The target is an antibiotic biosynthesis monooxygenase from Caldilineaceae.

Target sequence: MYASIRKGAVNSESNIAEVVRAIETGAFPILRGIAGFESAYIVRGDNDTFVAISIFADRAAAEASNQLILDWLRQNLGPMLAGPPEVMVGQVMLQA

Starting binder sequence: SVEELLEGFSEEDKEDFATLLRIMEILFNYVLNGLPPEKRPKFIKDFLKRFEELIKEVLEDEEIAKKYLENRSEFSQYIMDIAKELASQ

All structures and binding outcomes here are computed predictions, not measurements.

As a result of Q77D in the binder, predicted affinity toward the target is neither gained nor lost. Q77, in helix 5, makes a backbone hydrogen bond to target Q67, and the shorter aspartate also hydrogen-bonds to that residue. The starting sequence remains the working design, the best so far and the parent of the next mutant.

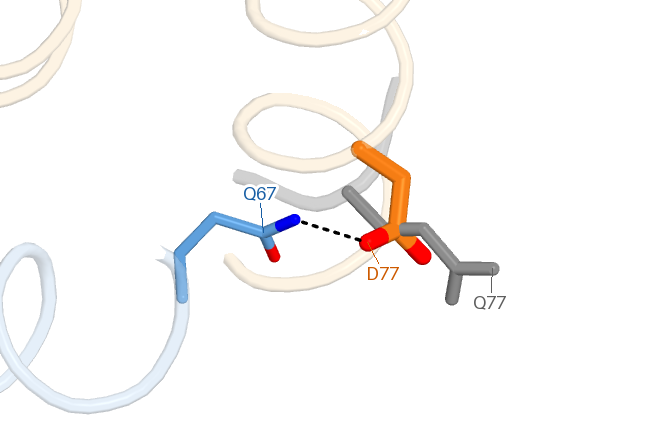
Q77D beside target Q67, with the old side chain in gray, the new one in orange and the target residue in blue. In every panel, a dashed line is a polar contact in that particular model; some don't hold up in repeat predictions, and the text doesn't count them.

With Q77R, the mutant is expected to match the working design as a binder. The arginine only grazes target Q67 and the hydrogen bond disappears, while binder I23 gains contact with target E63. Position 77 thus appears to tolerate either charge. The change is not kept.

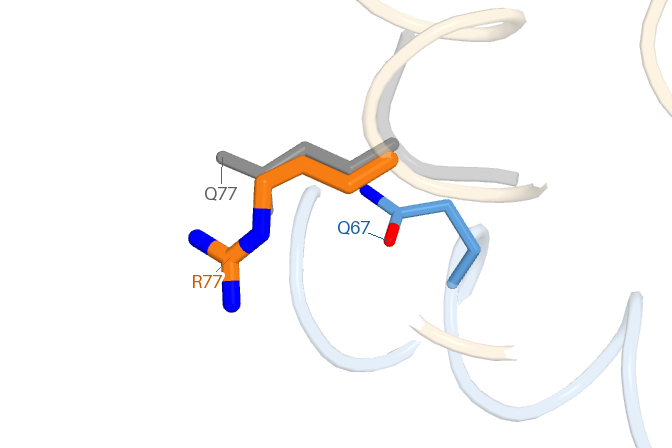
Q77R, shown with target Q67.

When R22A is introduced, the modelled complex is weaker. R22, in binder helix 2, forms a salt bridge with target D58, hydrogen-bonds to the backbone of target A35 and rests against target A60. Alanine retains only a marginal contact with A60, and new packing by binder I23 and I26 apparently fails to compensate. R22 stays.

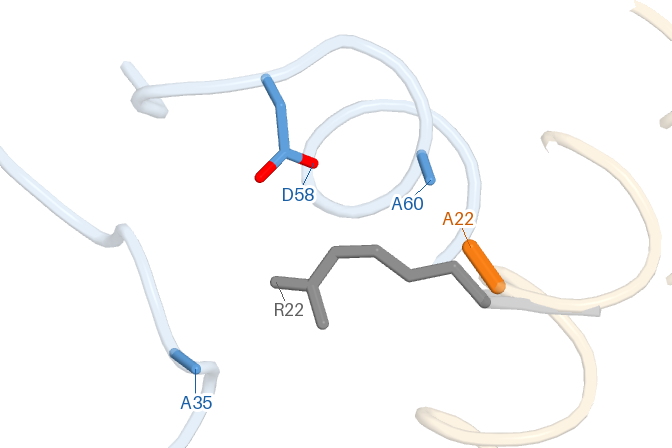
R22A with target A35, D58 and A60.

In this binder, L27A is predicted to impair binding severely. L27, also in helix 2, lies against A64, Q67 and L68 on a target helix. The mutant cannot be placed reliably on the target, so its contacts are unknown, but a lone methyl group may leave too much of this surface uncovered. The change is discarded.

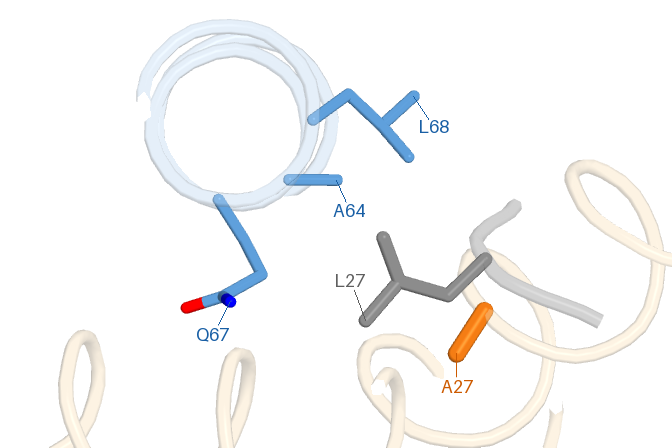
L27A overlaid on the working design's pose, with target A64, Q67 and L68.

After R22M, computed binding deteriorates sharply, and no dependable bound arrangement emerges. Methionine is long but uncharged, and cannot reproduce arginine's polar interactions with target D58 and A35. The missing charge may contribute, although it does not explain why methionine fares worse than alanine. The working design keeps R22.

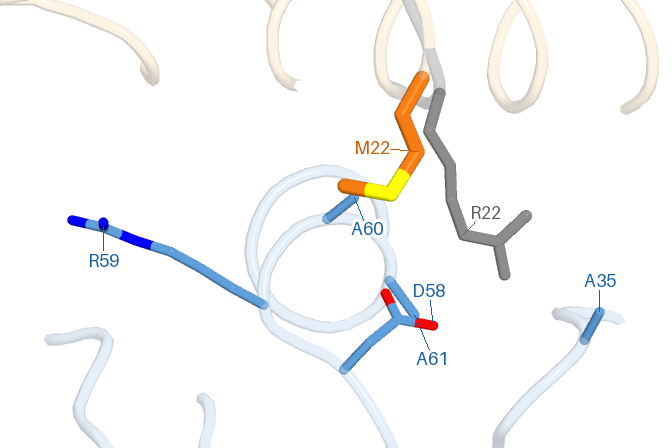
R22M overlaid on the working design's pose, with target A35, D58, R59, A60 and A61.

The model suggests that R22K has little effect on recognition of the target. Lysine contacts target A60 without the salt bridge or backbone hydrogen bond, and binder I23 gains contact with target E63. Taken with alanine and methionine, this suggests that a positive charge near target D58 matters more than arginine's exact bonds. The change is not adopted.

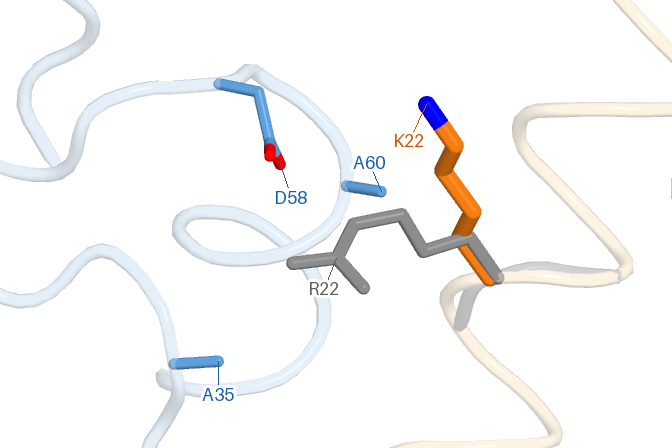
R22K with target A35, D58 and A60.

As a result of S76A, predicted affinity is essentially unchanged. Serine and alanine at this helix 5 position both sit against target Q67, and binder I23 again picks up target E63. The serine hydroxyl seems dispensable, but the working design stays as it is.

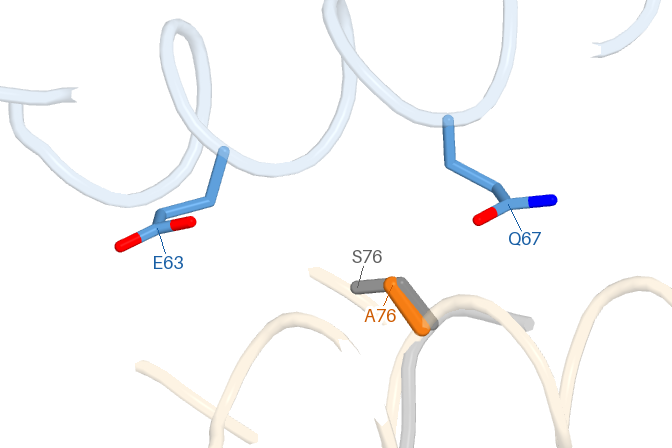
S76A with target E63 and Q67.

If I23K is made, the working design is expected to remain by far the better binder. I23, in helix 2, packs against target A60, whereas the lysine mutant has no trustworthy placement. A plausible reason is the cost of burying a charge against a small nonpolar residue. I23 is retained.

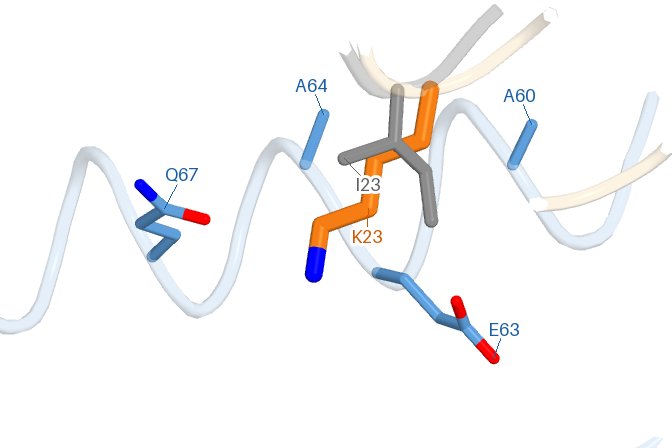
I23K with target A60, E63, A64 and Q67.

When R72Y is introduced, the predicted complex is tighter. R72, in binder helix 5, forms a salt bridge with target E63 but also lies near the positively charged target R59. Tyrosine packs against both, and binder I23 gains contact with E63. Relief of repulsion, together with a broad aromatic surface, probably outweighs the lost salt bridge. R72Y enters the working design.

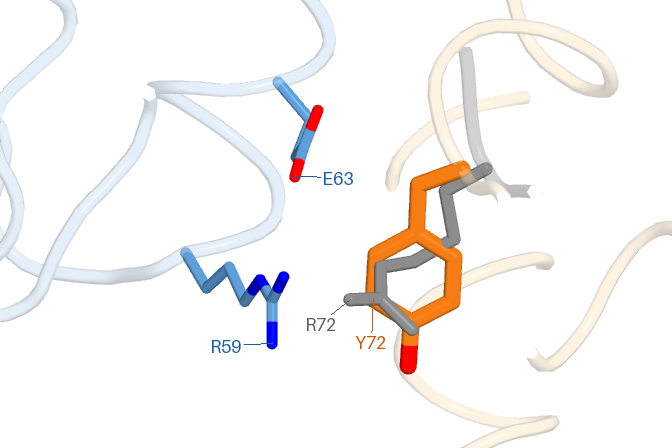
R72Y with target R59 and E63.

Added to this binder, L27T improves modelled binding. Threonine only brushes target A64 and L68, and binder S76 loses its packing against target Q67. However, binder I26 now reaches target L68, and binder Y30 packs against and hydrogen-bonds to target D71. Since alanine fares so poorly in the starting design, smaller is not simply better: the branched threonine may let its neighbors approach while preserving bulk that alanine lacks. L27T is carried forward.

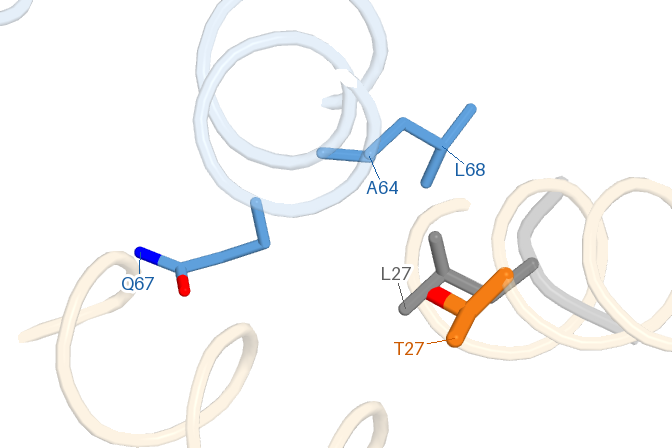
L27T with target A64, Q67 and L68.

After T19D/I55A, predicted binding improves. In binder helix 2, D19 keeps threonine's contact with target A60 but brings a negative charge near target D58. Binder position 55, in helix 3, has no consistent target contact before or after. Binder I23 gains packing against target A64, while binder S73 loses a hydrogen bond to target E63. These contacts do not readily explain the gain, and neither change can be credited alone. Both join the working design.

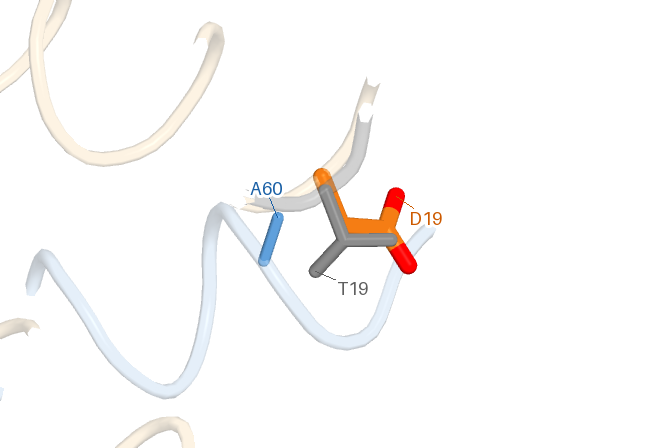
T19D, shown with target A60.

The model suggests that S76A, made in this newer background, leaves recognition about the same. Binder S76 now only skims target E63, A64 and Q67, whereas alanine packs against Q67. As before, the two small side chains appear interchangeable, and serine stays.

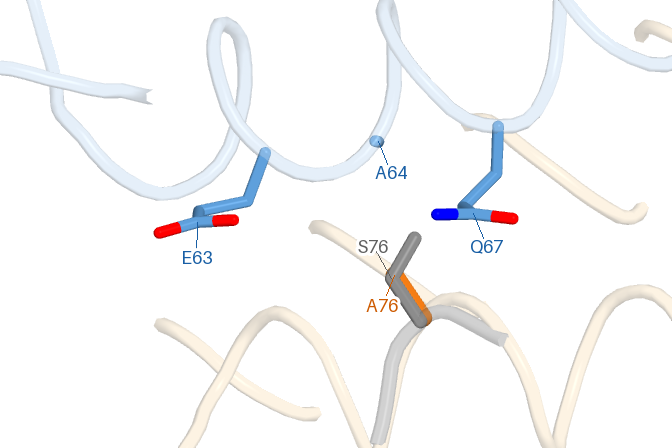
S76A with target E63, A64 and Q67.

As a result of M80I, much predicted affinity is lost. M80, in binder helix 5, spans target Q67, L68 and D71; isoleucine keeps Q67 and L68 but misses D71. Binder Y30 also loses its packing and hydrogen bond with D71, and binder I26 loses L68, although binder S76 regains Q67. The shorter, branched side chain seems to undo the arrangement that accompanies L27T. M80 is retained.

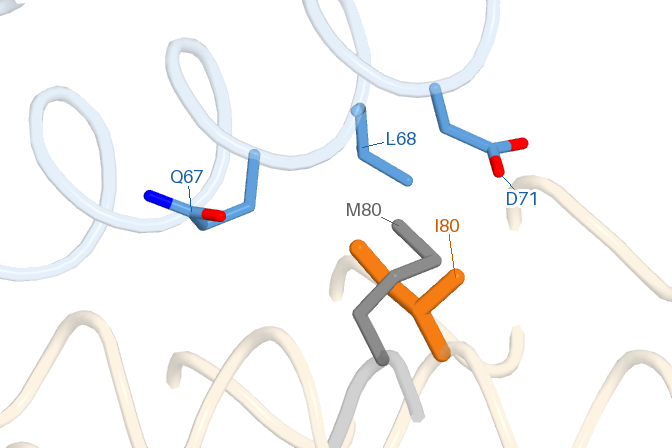
M80I with target Q67, L68 and D71.

If Y72N/Q77Y is made, the working design is expected to bind better than the mutant. Binder N72 contacts target E63 but no longer target R59, while Y77 lies against target Q67, as glutamine does. Losing the ring beside R59 is a plausible cause, though the paired changes cannot be separated. Neither is kept.

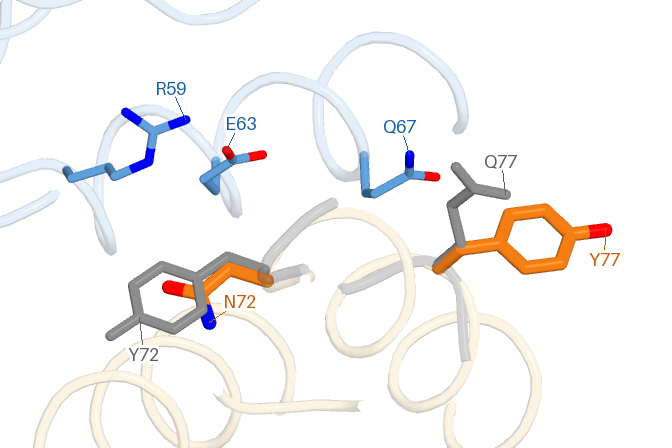
Y72N/Q77Y with target R59, E63 and Q67.

When Y30R is introduced, the modelled complex is far weaker. Y30, in binder helix 2, packs against target I30, L68 and D71, and hydrogen-bonds to D71 and the backbone of target W72. The mutant has no reliable bound position. Although arginine could in principle pair with D71, it probably suits the nonpolar part of this site poorly. Y30 stays.

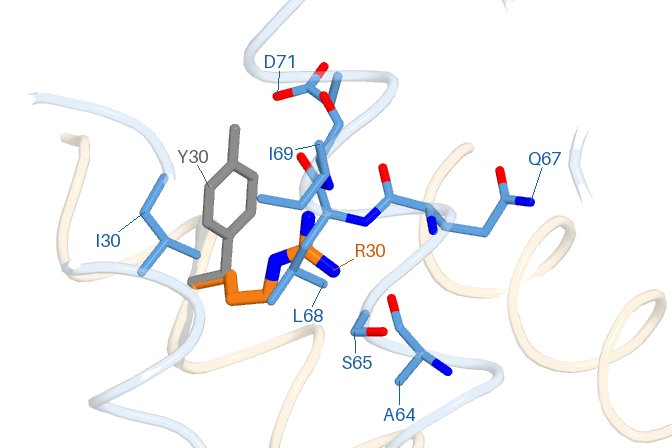
Y30R overlaid on the working design's pose, with target residues including I30, L68 and D71.

In this binder, S76L is predicted to impair binding greatly. Leucine packs against target A64 and Q67, which serine hardly reaches, and binder R22 adds packing against target A35. Yet binder I23 loses target A64, binder I26 loses target L68, and binder Y30 loses its hydrogen bond to the target W72 backbone. Since alanine is tolerated, the extra bulk likely displaces these helix 2 contacts. The change is discarded.

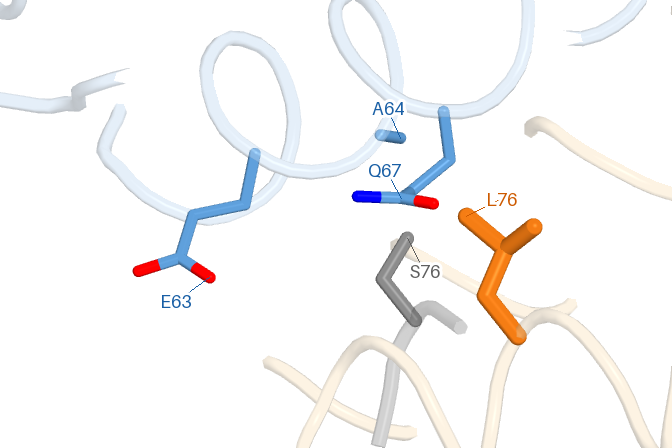
S76L with target E63, A64 and Q67.

The best design overall carries T19D/L27T/I55A/R72Y. It is predicted to bind far better than the starting design, and its interface is modelled with confidence.

Final binder sequence: SVEELLEGFSEEDKEDFADLLRIMEITFNYVLNGLPPEKRPKFIKDFLKRFEELAKEVLEDEEIAKKYLENYSEFSQYIMDIAKELASQ

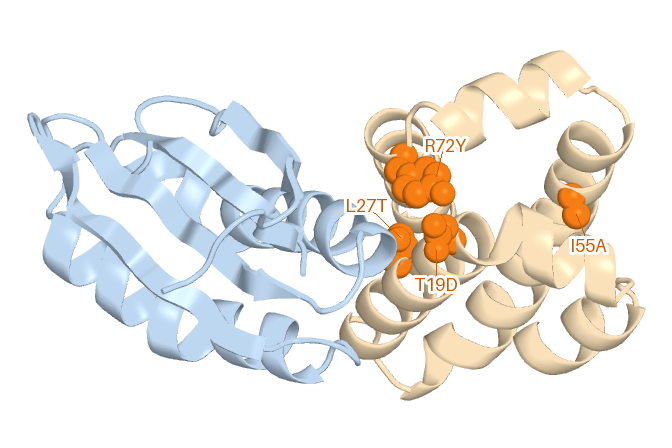
The whole final complex, with the target in pale blue, the binder in pale orange and the side chains that differ from the start as orange spheres.

The predictions favor a binder whose helices 2 and 5 cover the target's nonpolar patch of I30, I34, A60, A61, A64 and L68 and engage the charged residues around it. In binder helix 2, this means hydrophobic side chains at 23 and 26, a positive charge at 22 near target D58, and a tyrosine at 30 that both packs and hydrogen-bonds. Threonine is preferred to leucine at 27, while binder D19 and A55 are supported only as a pair.

In binder helix 5, the predictions favor tyrosine at 72 across target R59 and E63, a small residue at 76, and a flexible methionine at 80 reaching target D71. Binder K84 also forms a salt bridge with D71, though it is never varied, and position 77 accepts either charge. The binder changes to avoid, by these predictions, are removing the charge at 22, putting lysine at 23 or arginine at 30, trimming 27 to alanine, and placing a bulky residue at 76 or isoleucine at 80.